Nanobody substitutions against a DUF982 domain protein

The nanobody covers a largely helical surface, with a short loop, on a DUF982 domain-containing protein from Rhizobiaceae. All structures here are computer models, and every effect on binding is predicted from them rather than measured.

Target sequence: MASVITILFSSRWRRSVNVGTDDLLSLQIRGPADAIRHMRENFRCKSGPTYWHAFELCHAAVRGELQTEFARAPFVAACAEDDAVARGG

Starting nanobody: QVQLQESGGGLVQAGGSLRLSCVASGRTSSLKQTVWFRQAPGKERKFVAAIKDGTANYAESVKGRFTISRDNAKNTVHLQMNSLKPEDTAVYYCHSEADDEDEFYWGKGTQVTVSS

The two are predicted to dock like this:
Amino acid sequence: MASVITILFSSRWRRSVNVGTDDLLSLQIRGPADAIRHMRENFRCKSGPTYWHAFELCHAAVRGELQTEFARAPFVAACAEDDAVARGG
Amino acid sequence: QVQLQESGGGLVQAGGSLRLSCVASGRTSSLKQTVWFRQAPGKERKFVAAIKDGTANYAESVKGRFTISRDNAKNTVHLQMNSLKPEDTAVYYCHSEADDEDEFYWGKGTQVTVSS
Repeated sequence: MASVITILFSSRWRRSVNVGTDDLLSLQIRGPADAIRHMRENFRCKSGPTYWHAFELCHAAVRGELQTEFARAPFVAACAEDDAVARGG
Repeated sequence: QVQLQESGGGLVQAGGSLRLSCVASGRTSSLKQTVWFRQAPGKERKFVAAIKDGTANYAESVKGRFTISRDNAKNTVHLQMNSLKPEDTAVYYCHSEADDEDEFYWGKGTQVTVSS
């Protein structure tokens, strides 16, 4: 099966997402590829529908199937949920 | 509380068509971004199609066969599925973001079965 090789790895959201609570140490997540790496490497809880939704949509954006901006809000929601888990929520 | 309800699933022969609907009820909030996913037996849920602000996006496996559309008057999103194949067999879920971007809603899913 032929696949689209790599067309949108460098695609960026119009507005990046800043993650972290410390202004000096916050990370700037610039687009779906960055978001996937951050979710794999830094999330404390990698399960549940919110995580899965963001992960799949960011992958779809990287595959060129979904416009990059469609994946931003799902990623923001996943970050908020992961932050709530860290606070004992 | 807003609930999403999928409908339109069923059993159809290969080559046939189905039209799925995703309807929001319970609140007057508009649906902003709606995404259809599907989950085949034993597999992960996968992206199918999305619509936001009149712009539609499709997974490569369904492009040209499926059409997503929104009826703003009825706060309803449709997925027209043509030229169905056995590999389209799955439970189809809609997932939607309301105008308030802090809330996302899931439907319960509707079964689509395509027989040869």

Numbering runs sequentially along each chain, not by an antibody scheme. At the start, binder F37, H95 and W106 meet target H53, while binder V35 and F47 meet target L57. Binder F47, N57 and E60 lie along the target's E65–Q67 loop. Beyond it, binder Q33, A50 and K52 touch target F70, and binder F104 reaches target A73, P74 and A77. Every substitution is in the binder, and each design is built from and compared with the running best, initially the starting nanobody.

1. What happens with Q33L in CDR1 and E97V and E101T in CDR3? Result: Predicted binding is improved, and all three are carried forward. Binder L33 gives up glutamine's hydrogen bond to the backbone of target F70 but rests against both F70 and P74. Binder V97 fits against target A73 and P74, where glutamate only grazed A73. Position 101 makes no lasting contact either way. Nonpolar side chains plausibly suit this nonpolar patch, though no substitution is isolated.

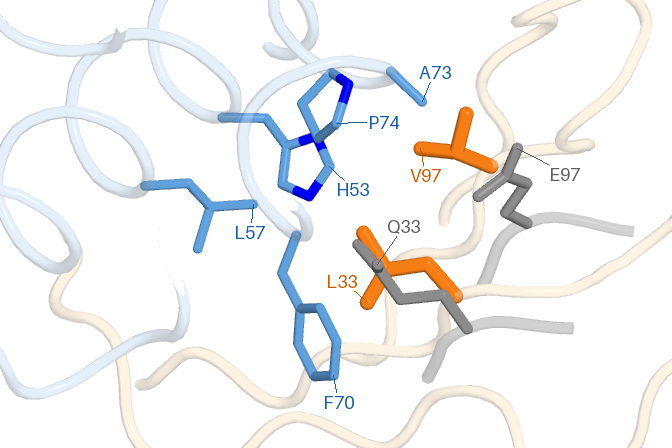
Q33L and E97V near target F70, A73 and P74, with old side chains gray, new ones orange and target residues blue. In every panel, a dashed line is a polar contact in that particular model; the text counts only contacts that most of the models share.

2. How does L33R fare with T55V and A59I in CDR2? Result: The predicted loss is large, and no reliable complex emerges. Binder L33 had covered target F70 and P74, T55 had touched F70, and A59 had brushed target E65. Arginine may fit poorly on those nonpolar rings, but the other substitutions could contribute.

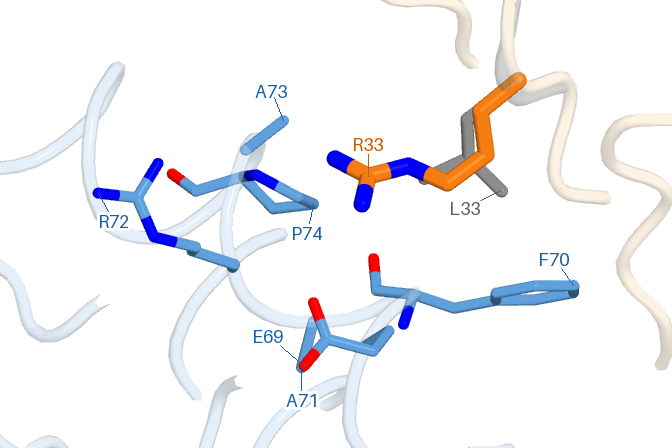
L33R laid onto the earlier design's pose, near target F70, A73 and P74.

3. What follows from K52Q and N57S in CDR2 with V97T in CDR3? Result: The set is predicted to be severely damaging. Binder Q52 still meets target F70, and S57 keeps asparagine's contacts, including the hydrogen bond to the backbone of target Q67. Binder T97, however, loses target P74 and only skims A73. Replacing a methyl with a hydroxyl on this nonpolar patch is the likeliest cause.

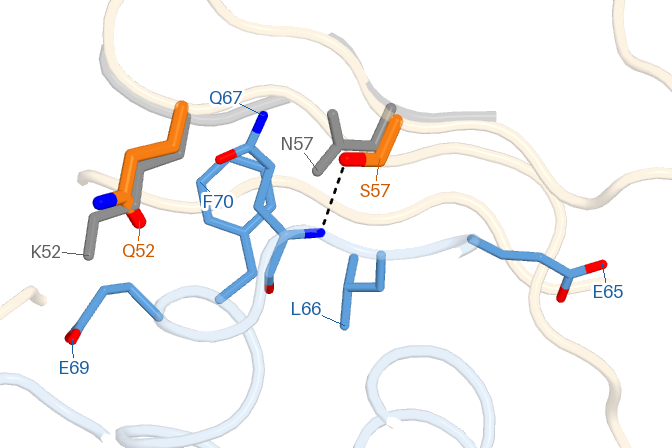
N57S and K52Q near target L66, Q67 and F70.

4. What do T55I in CDR2 and F104A in CDR3 do? Result: They bring a predicted gain and join the running best. Binder I55 lies against target F70 as threonine did, now with a wholly nonpolar side chain. Binder A104 only brushes target T50 and A77, whereas phenylalanine had leaned on P49, T50 and H53. Isoleucine may suit the F70 ring better, but the contacts do not explain the gain or divide the credit.

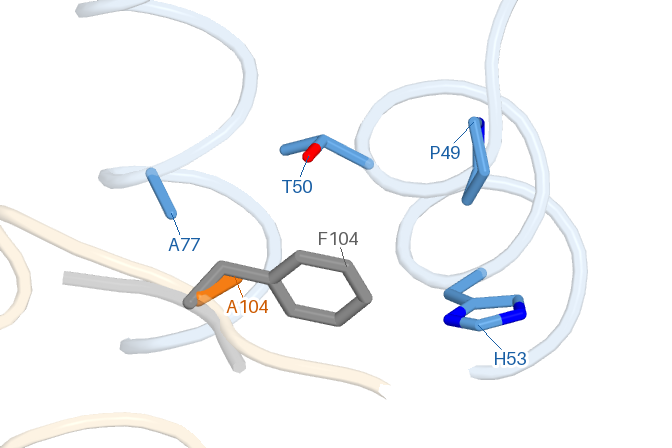
F104A near target P49, T50, H53 and A77.

5. How do L33I and the CDR2 substitution Y58F compare? Result: Predicted binding is essentially unchanged, so the running best stays. Binder I33 keeps target F70 but loses P74, and F58 grazes target E65 as tyrosine did. Neither leucine's exact shape nor tyrosine's hydroxyl appears essential.

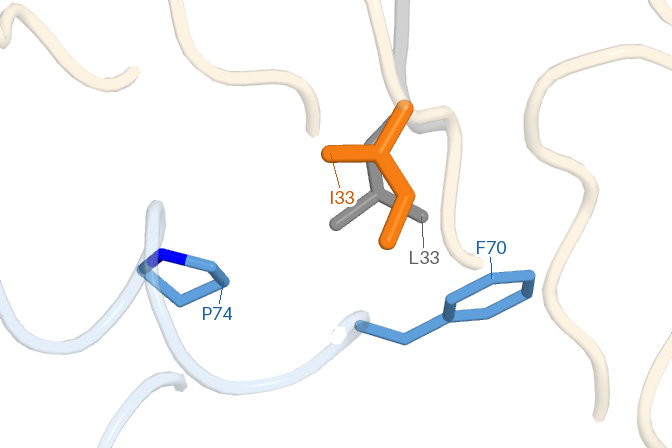
L33I near target F70 and P74.

6. What comes of I55K, Y58D and, in CDR3, H95I? Result: The combination is computed to be strongly unfavorable. Binder K55 only skims target Q67 and F70, losing isoleucine's close fit on the ring. Binder I95 still touches target H53 but cannot form histidine's hydrogen bond, and D58 puts a negative charge near target E65. Any of these could contribute.

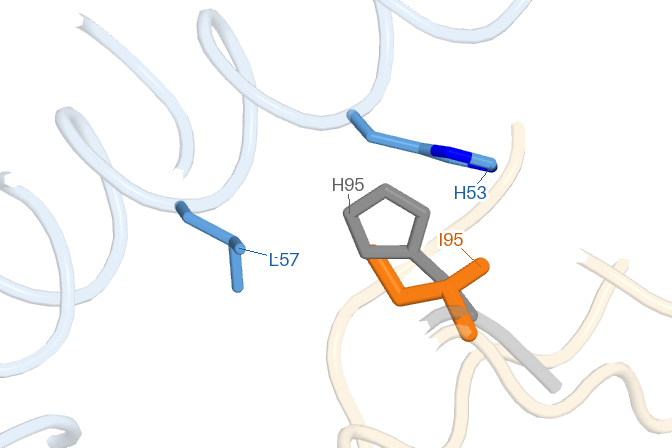
H95I near target H53 and L57.

7. What is the effect of K52R with D102K in CDR3? Result: The pair is predicted to be tolerated, with no gain, and is not kept. Binder R52 meets target F70 as lysine did. Binder K102 reaches target V76, where aspartate had no lasting contact, but also approaches the positive target R72. Added contact and charge repulsion may cancel.

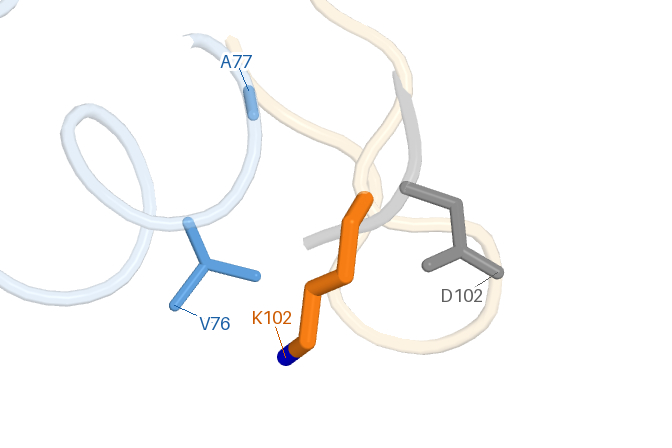
D102K near target V76 and A77.

8. How does the design with Y58K, A59Q and A104S fare? Result: Predicted binding is sharply reduced. Binder positions 58 and 59 graze target E65 before and after, while S104 keeps a faint contact with target A77 and loses the one with T50. These small shifts do not explain the loss. Removing the aromatic ring at 58 might disturb the nanobody itself.

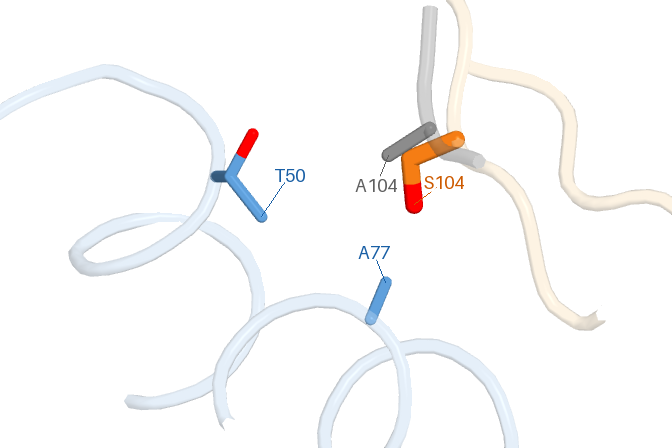
A104S near target T50 and A77.

9. What happens when N57L accompanies T101V and D102S? Result: A large predicted loss follows, and the binder cannot be placed with confidence. Binder N57 had nestled against target L66, Q67 and F70, hydrogen-bonding to the Q67 backbone. Positions 101 and 102 had no lasting contacts, so suspicion falls on leucine, whose side chain cannot hydrogen-bond.

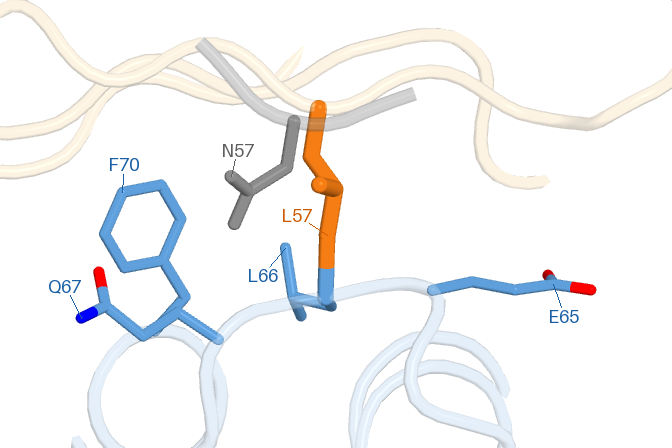
N57L near target L66, Q67 and F70.

10. What do K52Q and N57S do by themselves? Result: Predicted binding is about the same, and the running best is retained. Binder Q52 preserves the contact with target F70. Binder S57 loses some packing but keeps target L66 and the bond to the Q67 backbone. This points to V97T as the problem in design 3, although the running best has changed since then.

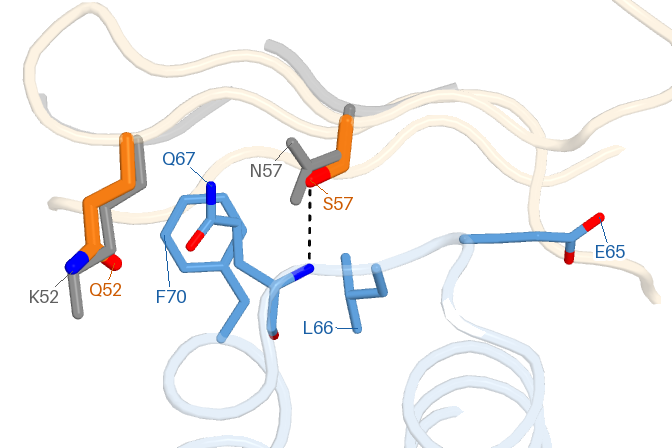
N57S and K52Q near target E65, L66, Q67 and F70.

11. What follows from L33G with Y58F? Result: This pair is predicted to be highly damaging. Binder G33 loses target P74 and hardly reaches F70, and binder I55 and N57 also lose their hold on F70. Binder F58 still grazes target E65. Design 5 differs only in having isoleucine at 33, so the loss traces to glycine, probably because it leaves the ring uncovered and loosens the backbone.

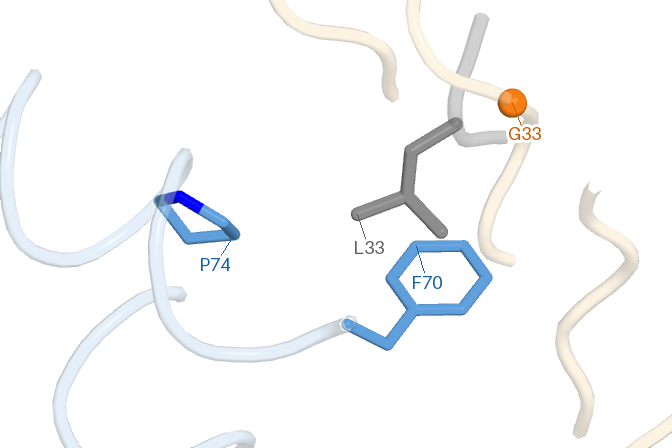
L33G near target F70 and P74.

12. How do N57D and H95N perform? Result: They are computed to be unfavorable. Binder D57 retains asparagine's contacts and adds another hydrogen bond to target Q67. The shorter binder N95 loses both the hydrogen bond and the close packing with target H53. That retreat is the more evident cause, though the new charge at 57 could also carry a cost.

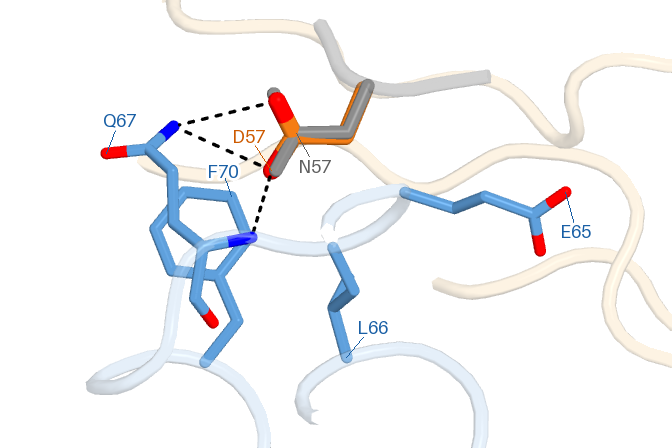
N57D near target L66, Q67 and F70.

13. What is the outcome of N57W with A59Y? Result: Predicted binding is greatly reduced, with no dependable arrangement of the complex. Large aromatic groups replace binder N57, which fitted against target L66, Q67 and F70, and A59, which brushed target E65. They may crowd the target's loop.

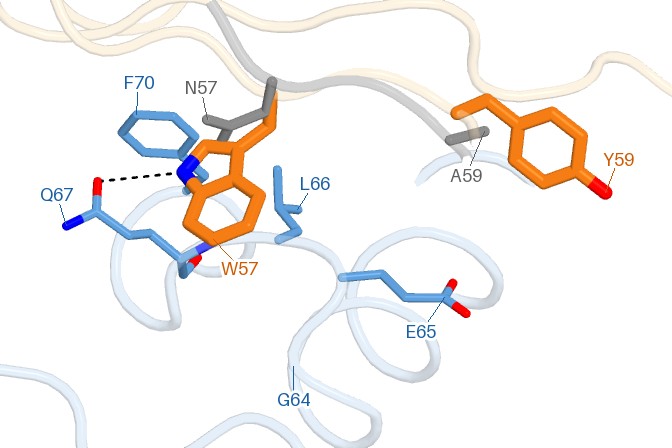
N57W and A59Y near target E65, L66, Q67 and F70.

14. What do H95K and T101Y do? Result: The predicted loss is severe, and the binder's placement becomes uncertain. Binder H95 had both touched and hydrogen-bonded to target H53, whereas T101 had no lasting contact. A flexible, charged lysine may be a poor replacement for the ring, though tyrosine's role is unresolved.

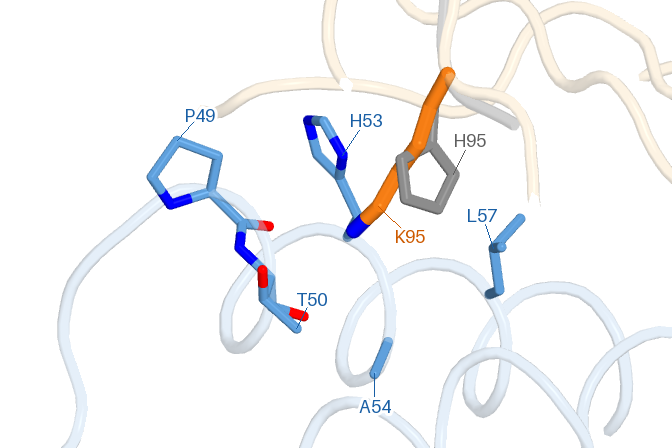
H95K laid onto the earlier design's pose, near target H53 and L57.

15. How does V35K in CDR1 fare with N57L? Result: Together they are computed to be very unfavorable, giving no trustworthy complex. Binder V35 had rested on target L57, where lysine would bring a charge to a nonpolar contact. Binder L57 again removes the polar side chain beside target Q67. Either could be responsible.

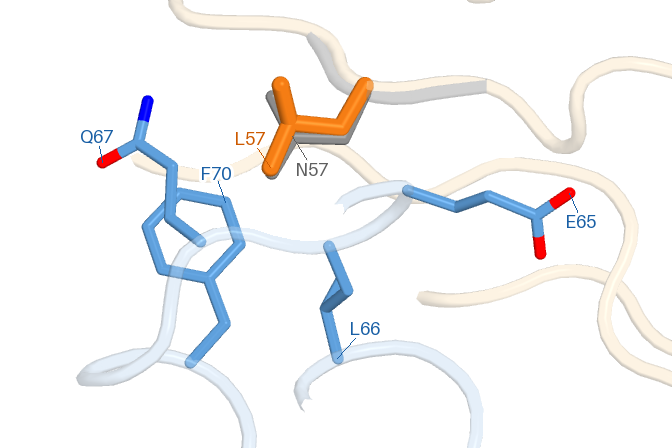
N57L laid onto the earlier design's pose, near target L66, Q67 and F70.

16. What comes of N57R, Y58K and A104E? Result: Predicted binding is heavily reduced, and the models settle on no convincing placement. Long, charged side chains replace binder N57 at the target's loop, Y58 near target E65, and A104 near target T50 and A77. Arginine may be too large for its site, and Y58K also appeared in design 8, but the effects cannot be separated.

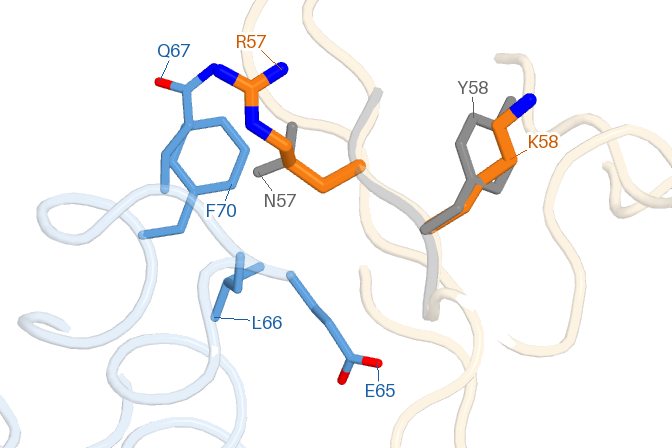
N57R and Y58K laid onto the earlier design's pose, near target E65, L66, Q67 and F70.

17. What happens with A50N and I55Y in CDR2? Result: The pair is predicted to be very damaging, leaving the binding geometry unresolved. Binder A50 had lightly touched target L66 and F70, and I55 had rested on F70. Both replacements are larger and more polar, and may not fit around that ring.

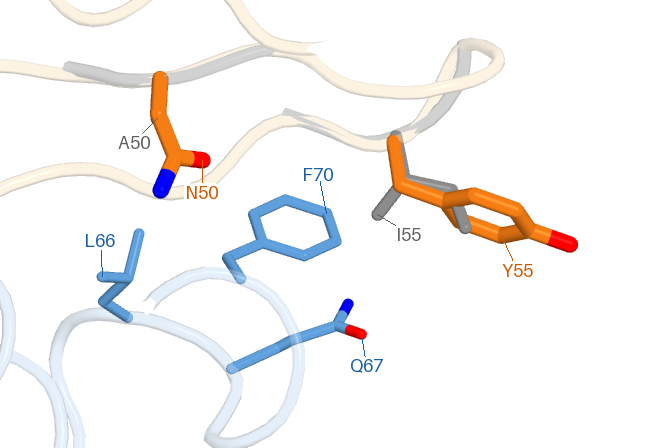
I55Y and A50N laid onto the earlier design's pose, near target L66, Q67 and F70.

18. What is the effect of L33Q with D102T? Result: They are predicted to be tolerated without improvement, and are not kept. Binder Q33 loses target P74 but regains its hydrogen bond to the F70 backbone, and T102 adds contact with target V76. Binder H95 loses its hydrogen bond to target H53 while gaining contact with P74. Neither that bond nor leucine at 33 therefore seems indispensable.

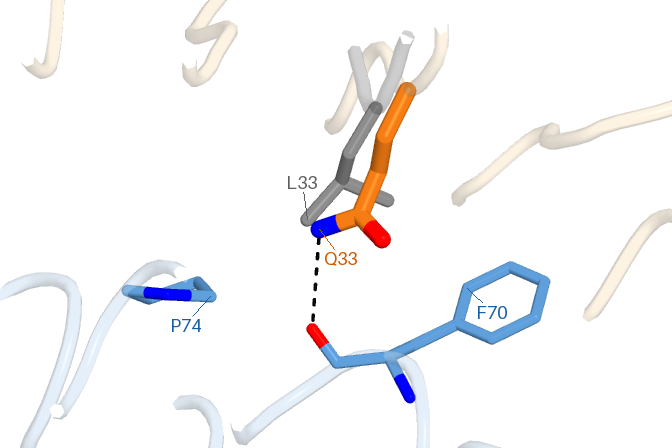
L33Q near target F70 and P74.

19. How do T34M in CDR1 and D99E in CDR3 fare? Result: They are predicted to be advantageous and enter the running best. Binder E99, one carbon longer than aspartate, reaches target A73, where there was no lasting contact before. Binder V97 also gains target A77, and A104 sits closer against target T50. Position 34 makes no lasting contact either way, so any effect of methionine is probably indirect. Neither substitution is isolated.

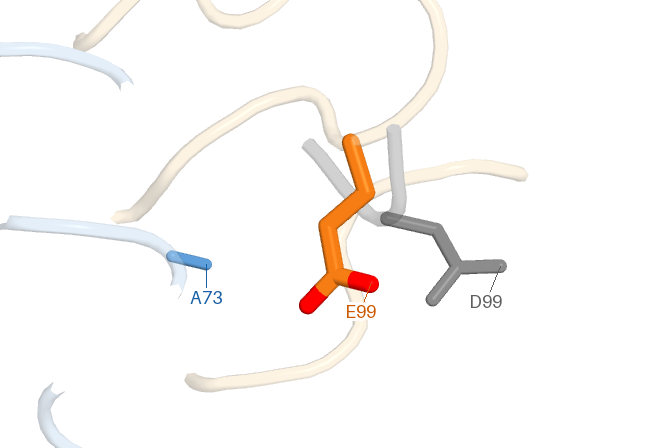
D99E near target A73.

The best design overall is design 19, carrying Q33L, T34M, T55I, E97V, D99E, E101T and F104A. Its predicted binding is far better than that of the starting nanobody, and its interface is modelled with confidence.

Final nanobody: QVQLQESGGGLVQAGGSLRLSCVASGRTSSLKLMVWFRQAPGKERKFVAAIKDGIANYAESVKGRFTISRDNAKNTVHLQMNSLKPEDTAVYYCHSVAEDTDEAYWGKGTQVTVSS

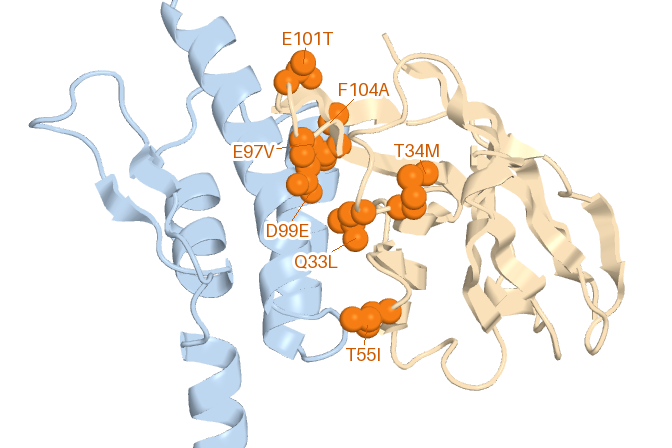
The whole final complex, with the target pale blue, the binder pale orange and side chains that differ from the start as orange spheres.

The predictions favor covering the target's nonpolar patch at F70, A73, P74 and A77. At binder position 33, leucine, isoleucine or glutamine can meet F70, while glycine should be avoided. Isoleucine at 55 and valine at 97 appear to suit this patch, and glutamate at 99 extends the contact. Position 52 accepts lysine, arginine or glutamine. Along the target's loop, the predictions favor a small, neutral hydrogen-bonding residue at binder 57, either asparagine or serine, with an aromatic residue at 58.

On the target's H53–L57 helix, the favored design keeps binder H95 and V35 and the framework contacts of F37, F47 and W106. Binder R45 hydrogen-bonds to target H53 and binder K46 forms a salt bridge with target E56, although these framework positions were never varied. Alanine is enough at binder 104. The predictions argue against bulky or nonpolar residues at binder 57, threonine at 97, replacing H95, and positive charge at 33, 35 or 55, though most of these warnings rest on designs with several substitutions at once.